# Nanobody replacements against a DUF2283 protein

The surface this nanobody covers is made mostly of the target's β-strands and their adjoining loops, with a small part of a helix and a loop stretch near the C-terminus. It mixes aromatic and aliphatic side chains with several acidic ones. The target is a DUF2283 domain-containing protein from an Acidimicrobiia bacterium.

Target sequence: MIFSYDYDADALYIEITDSPVARTRQFDEGTMVDLDESGEVVGIEVLRPARAWPLKVIRASYELPDGDARILDSLWAQDPPRPYPFTRPPAFVS

Starting nanobody: QVQLVESGGGLVQAGGSLRLSCAASGFPFSNPPRAWYRQAPGKEREWVAAILRSGGGTRYADSVKGRFTISRDNAKNTVYLQMNSLKPEDTAVYYCNVNYWYVDGPPEDYWGQGTQVTVSA

Here is the predicted structure of the unmutated complex.
Amino acid sequence: MIFSYDYDADALYIEITDSPVARTRQFDEGTMVDLDESGEVVGIEVLRPARAWPLKVIRASYELPDGDARILDSLWAQDPPRPYPFTRPPAFVS
Amino acid sequence: QVQLVESGGGLVQAGGSLRLSCAASGFPFSNPPRAWYRQAPGKEREWVAAILRSGGGTRYADSVKGRFTISRDNAKNTVYLQMNSLKPEDTAVYYCNVNYWYVDGPPEDYWGQGTQVTVSA
Repeated sequence: MIFSYDYDADALYIEITDSPVARTRQFDEGTMVDLDESGEVVGIEVLRPARAWPLKVIRASYELPDGDARILDSLWAQDPPRPYPFTRPPAFVS
Repeated sequence: QVQLVESGGGLVQAGGSLRLSCAASGFPFSNPPRAWYRQAPGKEREWVAAILRSGGGTRYADSVKGRFTISRDNAKNTVYLQMNSLKPEDTAVYYCNVNYWYVDGPPEDYWGQGTQVTVSA
């Protein structure tokens, strides 16, 4: 599982697989799920990932690999959530 | 190995247009989300625009909204910045950025070498 984050847009991508994206389903204004041709999750796009976004609804709608699902639940179980890093690394602030 | 390569910069008169390209290769997943940043001499690097991997929206700094358009060609793993109605204050080195990490690893910040955009009055 790989994270990609744009600090200034506050936009996170969570990659589950490297399969081609066949379609995208929007869950709310800032939450999208990418699906492959078979309907399996490729990744999740989340704007402002520190907010309460619908991770539990997504997990109820799609089967994620058990290891990945447990990690995501753990990272977003905290208040505020800490899917490291939400804060820009010091090397960029130069 | 990971690479980001910017191209398309140059000298243009005010009111002109340029199209920048950011080609990505060697990333552990295809078509990573990309951001454009710019840095003018003596100023801090500033965010310009971002595009999500797929299906998602685009985001722009207020200073470029309506003049710049970010787009992608997933077959080429390339992101474009179309810059229209250029002004002298758009003069800067433009950088492409990707930040990613494995769930058990540190975050890694990748930058291209930059491409110079010069807008003359």

Every structure and outcome here is a computed prediction, untested by experiment. Residues are numbered sequentially along each chain, not by an antibody scheme. Each variant is made from and compared with the baseline, the best design so far. The first baseline is the starting nanobody, which cannot be placed reliably on the target.

## G55K

What happens when lysine replaces Gly55 in CDR2, the second binding loop?

Result: Predicted affinity decreases, and glycine stays. Lysine adds charge and restricts the backbone, but without a dependable pose the cause is unclear.

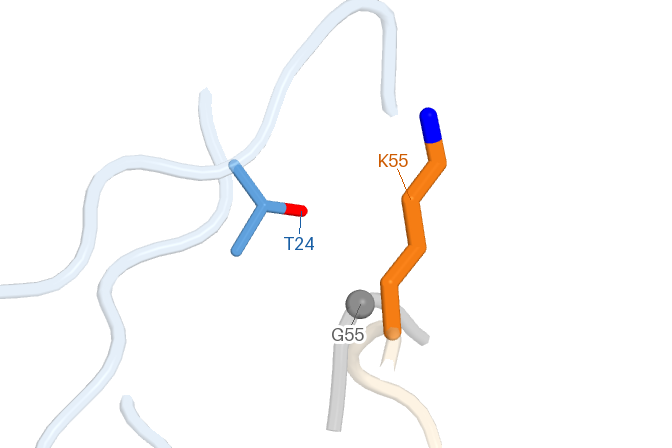
G55K is shown with target Thr24, with the old side chain gray, the new one orange and the target residue blue. Here and below, any dashes link polar atoms that lie close in one sampled model; a bond that most other predictions lack is treated as absent in the text.

## R53Y

How does tyrosine fare in place of Arg53 in CDR2?

Result: The variant is expected to be a weaker binder and is set aside. Losing a positive charge may be unhelpful against an acidic target, though both poses are uncertain.

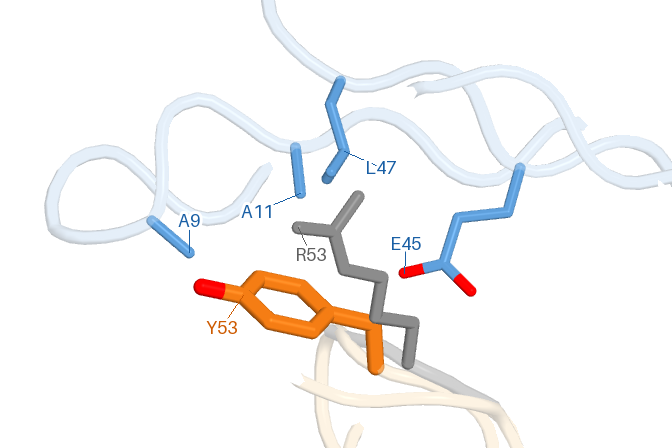
R53Y is shown with target Ala9, Ala11, Glu45 and Leu47, the old binder laid onto the new pose.

## P28L and N99E

What if CDR1 Pro28 becomes leucine and CDR3 Asn99 becomes glutamate?

Result: Predicted affinity decreases, so neither is kept. The pair frees one backbone position and adds a negative charge, but no trustworthy contacts show which matters.

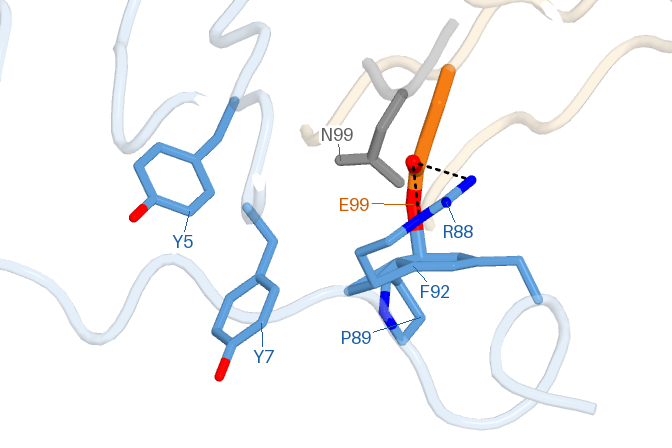
N99E is shown with target Tyr5, Tyr7, Arg88, Pro89 and Phe92.

## L52R and R59Q

What follows from replacing CDR2 Leu52 with arginine and Arg59 with glutamine?

Result: A weaker binder is expected, and the baseline stands. A positive charge moves within CDR2, but the binder's placement remains too uncertain to explain the loss.

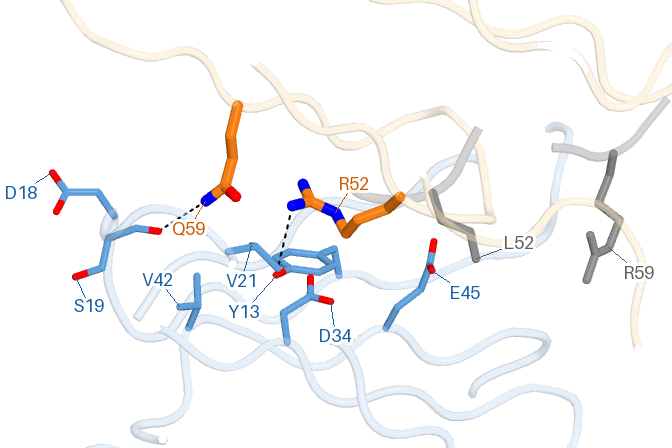
L52R and R59Q are shown with target residues including Tyr13, Asp18, Asp34 and Glu45.

## Y100F and P107G

How does CDR3 respond to phenylalanine for Tyr100 and glycine for Pro107?

Result: Predicted affinity decreases, and both are dropped. Glycine may loosen the loop, although there is no reliable pose to support that reading.

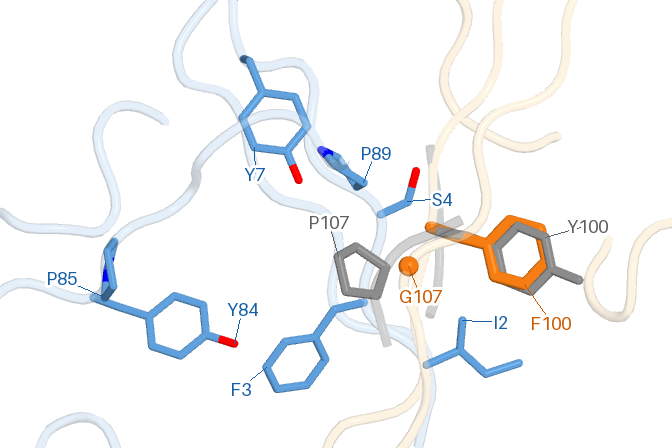
Y100F and P107G are shown with target residues including Ile2, Ser4, Tyr84 and Pro85.

## P33I and V103A

What happens with isoleucine for CDR1 Pro33 and alanine for CDR3 Val103?

Result: Predicted affinity increases, and this variant becomes the baseline. The binder now has a well-defined pose, with its Ala103 against target Phe3 and Ile71, a hydrophobic patch that plausibly suits a methyl group. Binder Ile33 makes no consistent contact, but removing proline could reshape CDR1. Either replacement, or both, may be responsible.

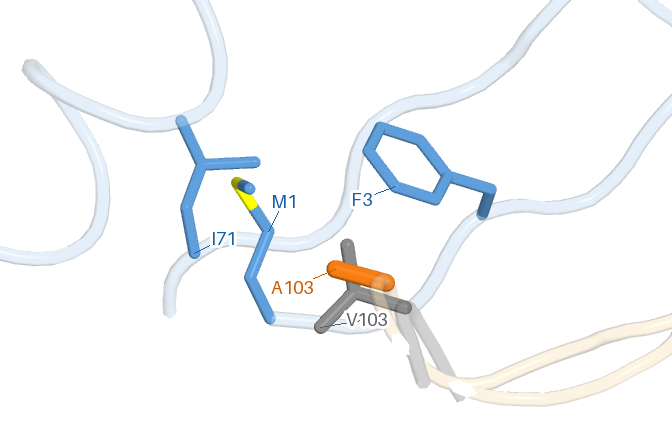
V103A is shown with target Met1, Phe3 and Ile71.

## Y102F

What does changing CDR3 Tyr102 to phenylalanine do?

Result: Predicted affinity is about the same, so tyrosine stays. Either ring rests against target Ile2, which suggests that the hydroxyl contributes little.

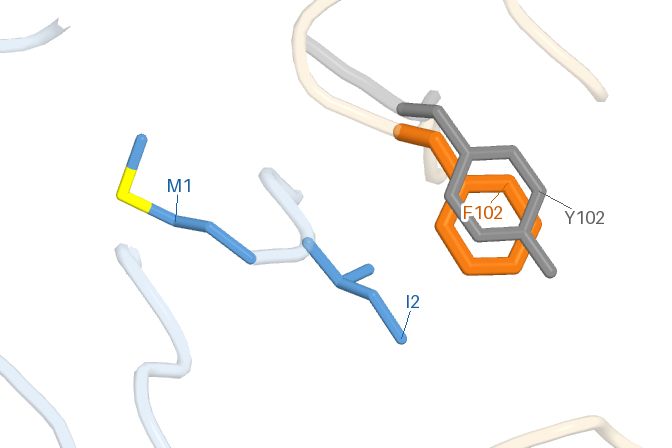
Y102F is shown with target Met1 and Ile2.

## L52G and Y100F

What if CDR2 Leu52 becomes glycine and CDR3 Tyr100 becomes phenylalanine?

Result: Predicted affinity is essentially unchanged, and the baseline stands. Binder Phe100 keeps tyrosine's contact with target Ile2, while Gly52 loses most of leucine's contact with target Glu45. Elsewhere, binder Tyr37 and Arg53 gain hydrogen bonds to target Asp6 and the Ser19 backbone, respectively, and binder Trp47 meets target Ala9. These gains may offset the loss.

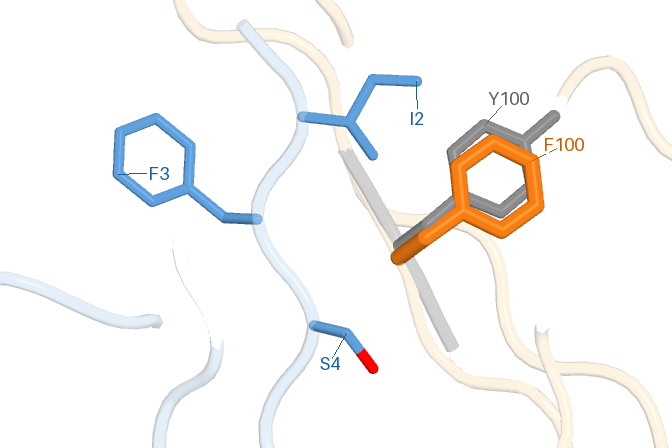
Y100F is shown with target Ile2, Phe3 and Ser4.

## G57S

How does serine fare in place of Gly57 in CDR2?

Result: The variant is expected to be a stronger binder and is carried forward. Glycine has no consistent contact, and serine only grazes target Glu45. However, binder Ile33 now lies against target Ser4 and Leu12 and hydrogen-bonds to Ser4 through its own backbone, while binder Trp101 loses contact with that serine. The benefit may therefore come indirectly, from how the loops settle.

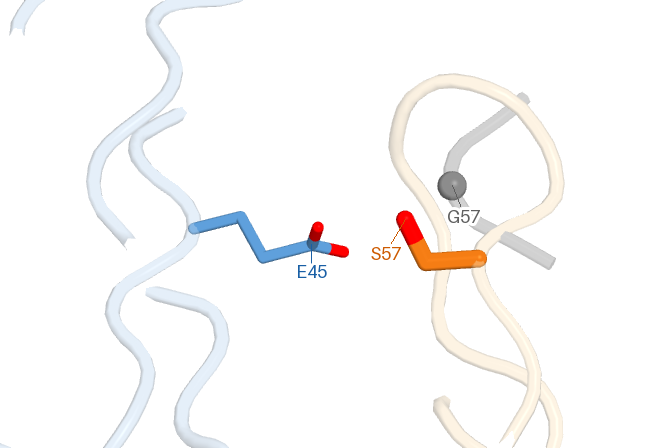
G57S is shown with target Glu45.

## P28L and Y102Q

What comes of leucine for CDR1 Pro28 together with glutamine for CDR3 Tyr102?

Result: Predicted affinity decreases, and neither is kept. Both original residues sit against target Ile2, whereas Leu28 only brushes it and Gln102 only skims target Met1 and Ile2. Binder Ser30 also loses its hydrogen bond to target Asp18, and binder Pro107 leaves target Pro85. Poorer coverage of the hydrophobic isoleucine is a plausible cause, shared by both replacements.

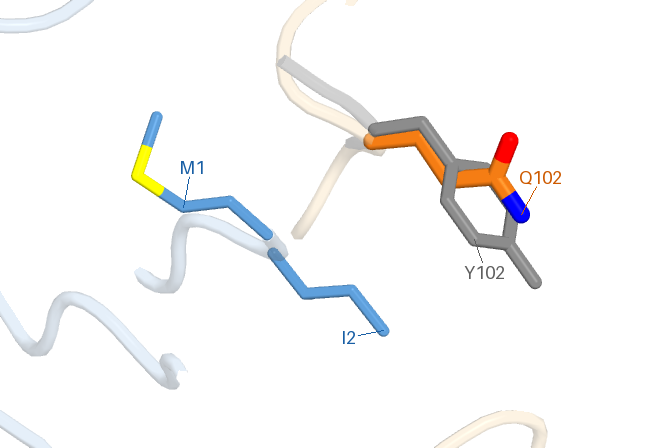
Y102Q is shown with target Met1 and Ile2.

## P32A and G105S

What happens when CDR1 Pro32 becomes alanine and CDR3 Gly105 becomes serine?

Result: Predicted affinity increases, and both join the baseline. Binder position 32 still only grazes target Ser4, and position 105 has no consistent contact before or after. Binder Trp101 regains contact with target Ser4, while binder Ser30 loses its hydrogen bond to target Asp18. These shifts do not clearly explain the gain.

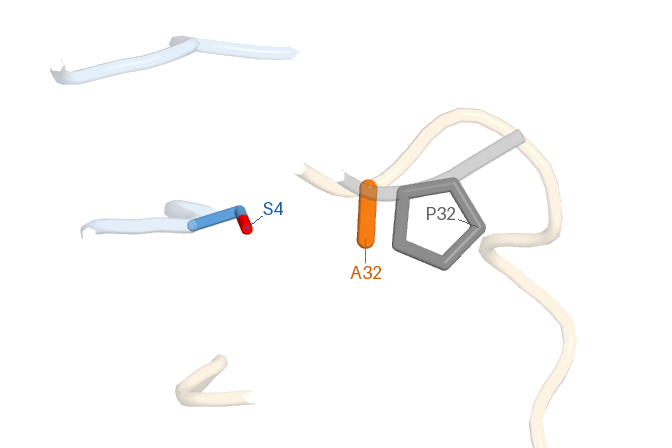
P32A is shown with target Ser4.

## R53L

What does leucine do in place of Arg53 in CDR2?

Result: The variant is expected to be a much weaker binder, so arginine stays. Leucine still lies against target Tyr13, but the hydrogen bond from this position's backbone to target Glu45 disappears. Binder Asn99 also loses a hydrogen bond to the backbone of target Tyr5. Hydrophobic contact alone seems insufficient here, and a branched, nonpolar side chain may sit poorly near the target's acidic groups.

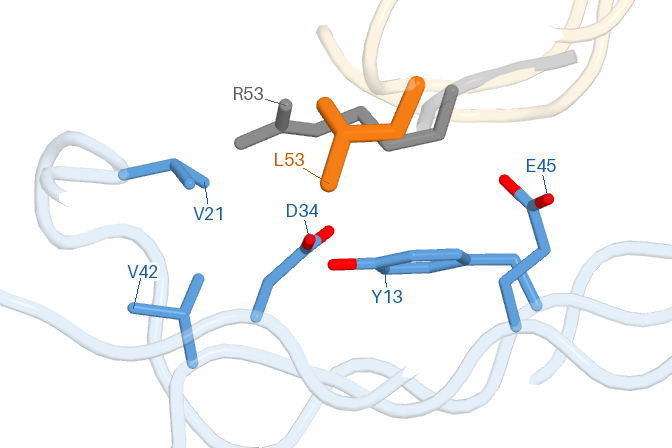
R53L is shown with target Tyr13, Val21, Asp34, Val42 and Glu45.

## A50M and W101L

What if methionine replaces CDR2 Ala50 and leucine replaces CDR3 Trp101?

Result: Predicted affinity decreases sharply, and both are discarded. The binder can no longer be placed reliably. In the baseline, its Trp101 pairs backbone to backbone with target Phe3 and nestles among Phe3, Ser4, Tyr5, Pro85 and Phe86, while its Ala50 lightly touches target Asp6 and Ala9. Leucine may underfill the aromatic site, or methionine may crowd the interface. This variant cannot separate the two.

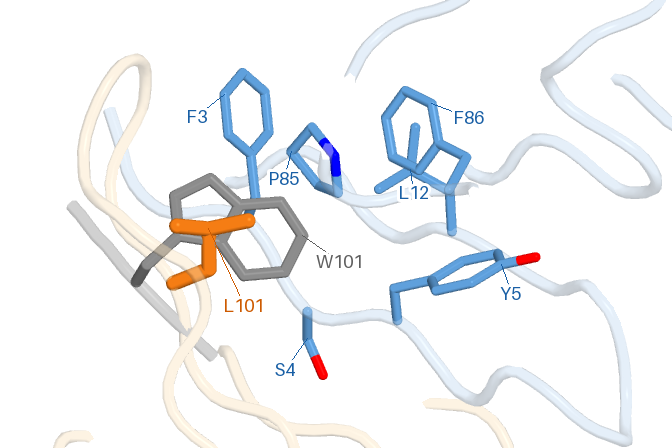
W101L is laid onto the earlier design's pose, with target residues including Phe3, Tyr5, Pro85 and Phe86.

## Y100F and P107I

How does CDR3 fare with phenylalanine for Tyr100 and isoleucine for Pro107?

Result: A weaker binder is expected, and the baseline stands. Binder position 100 keeps its contact with target Ser4. Position 107 stays against target Pro85 but trades Tyr84 for Tyr7, and binder Ala103 loses its packing against target Met1 and Phe3. Proline may help hold the loop in place, though its replacement is not tested alone.

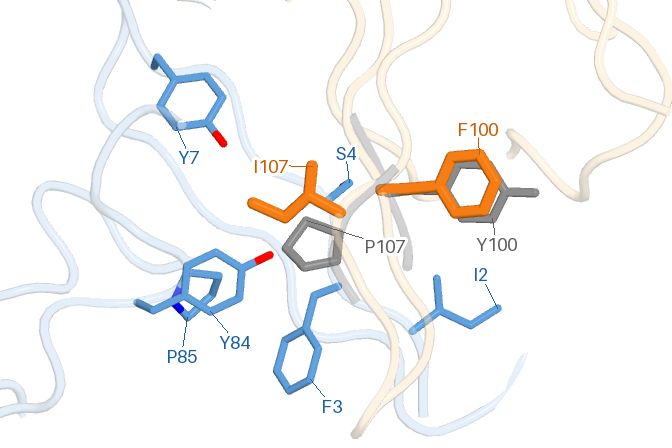
Y100F and P107I are shown with target residues including Ser4, Tyr7, Tyr84 and Pro85.

## R53G and Y100I

What follows from glycine for CDR2 Arg53 and isoleucine for CDR3 Tyr100?

Result: Predicted affinity decreases, and neither is kept. Gly53 retains the backbone hydrogen bond to target Glu45 but loses target Tyr13. Ile100 leaves target Ser4 and only skims Ile2 and Phe3. Binder Asn99 and Ala103 lose hydrogen bonds to the backbones of target Tyr5 and Met1, respectively. A new hydrogen bond from binder Ser57 to target Glu45 and contact between binder Trp111 and target Phe92 apparently fail to compensate.

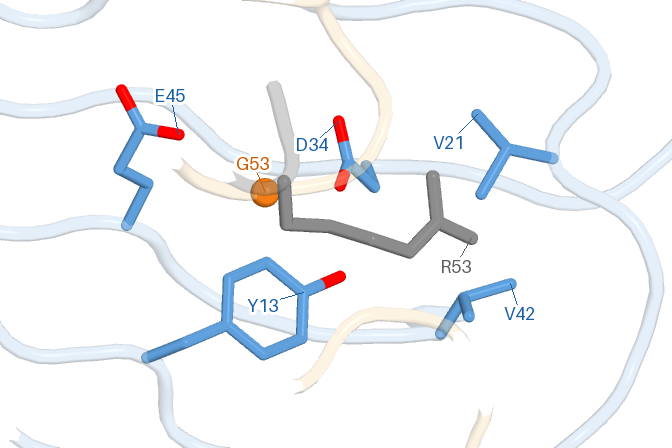
R53G is shown with target Tyr13, Val21, Asp34, Val42 and Glu45.

## P106Y and D109G

What happens in CDR3 when Pro106 becomes tyrosine and Asp109 becomes glycine?

Result: The variant is expected to be a stronger binder and becomes the baseline. Neither position contacts the target consistently, before or after. Binder Trp111, in the framework, gains contact with target Phe92, while binder Trp101 loses target Ser4. Altered loop shape or reduced negative charge could help, but the contacts do not establish a cause.

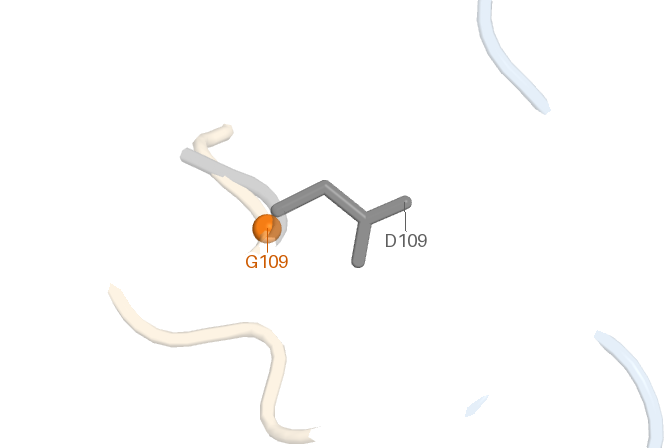
D109G is shown with no target residue close enough to draw.

## A103Y

How does tyrosine fare in place of Ala103 in CDR3?

Result: Predicted affinity decreases, and alanine stays. Both residues pair backbone to backbone with target Met1 and touch Met1, Phe3 and Ile71. The unchanged partners do not explain the loss, although the larger ring may fit less comfortably.

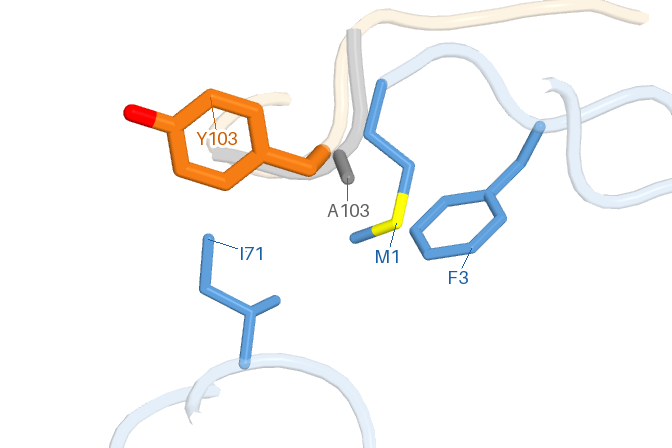
A103Y is shown with target Met1, Phe3 and Ile71.

## The resulting design

The best design overall carries P32A, P33I, G57S, V103A, G105S, P106Y and D109G. It is expected to be a much stronger binder than the start, and its interface is predicted with confidence.

Final sequence: QVQLVESGGGLVQAGGSLRLSCAASGFPFSNAIRAWYRQAPGKEREWVAAILRSGGSTRYADSVKGRFTISRDNAKNTVYLQMNSLKPEDTAVYYCNVNYWYADSYPEGYWGQGTQVTVSA

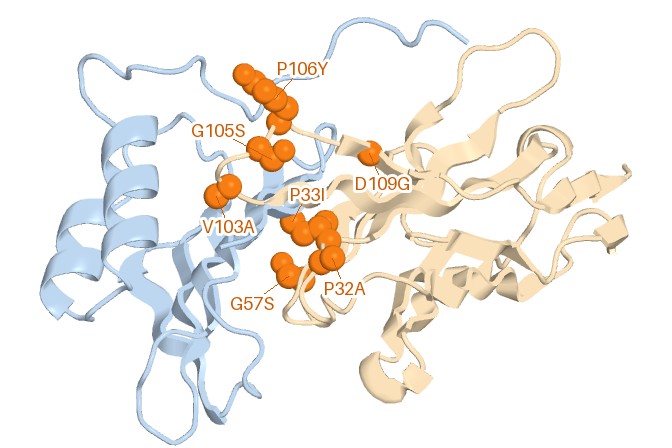
The whole final complex has the target pale blue and the binder pale orange, with side chains that differ from the start as orange spheres.

## What does this target want from a binder?

The predictions favor a CDR3 that runs along the target's N-terminal strand. Binder Asn99, Trp101 and Ala103 pair backbone to backbone with target Tyr5, Phe3 and Met1, respectively. The favored side chains are a large aromatic at 101, among target Phe3, Tyr5 and Phe86, and a small nonpolar one at 103. Rings at binder positions 29, 100 and 102 cover target Ile2, with tyrosine and phenylalanine about equivalent at 102. Binder Pro107 and Trp111 extend the interface to target Pro85 and Phe92.

In CDR2, the predictions favor Arg53, which in the final model lies against target Tyr13 and Val21, forms a salt bridge with Asp34 and hydrogen-bonds to Glu45 through its own backbone. Serine is preferred to glycine at binder position 57. In CDR1, Ile33 supplies a hydrophobic side chain for target Ala11, Leu12 and Tyr13. Binder Asn31, Tyr37 and Trp47 hydrogen-bond to target Glu15, Asp8 and Asp6, respectively, though no variant tests them.

The predictions argue against replacing binder Arg53, especially with leucine, and against tyrosine at 103. Less certainly, because the evidence comes from pairs, they disfavor removing Pro107 or the aromatic rings at 100 to 102. Several retained replacements make little or no target contact, which suggests that the residues shaping the loops matter alongside those touching the target.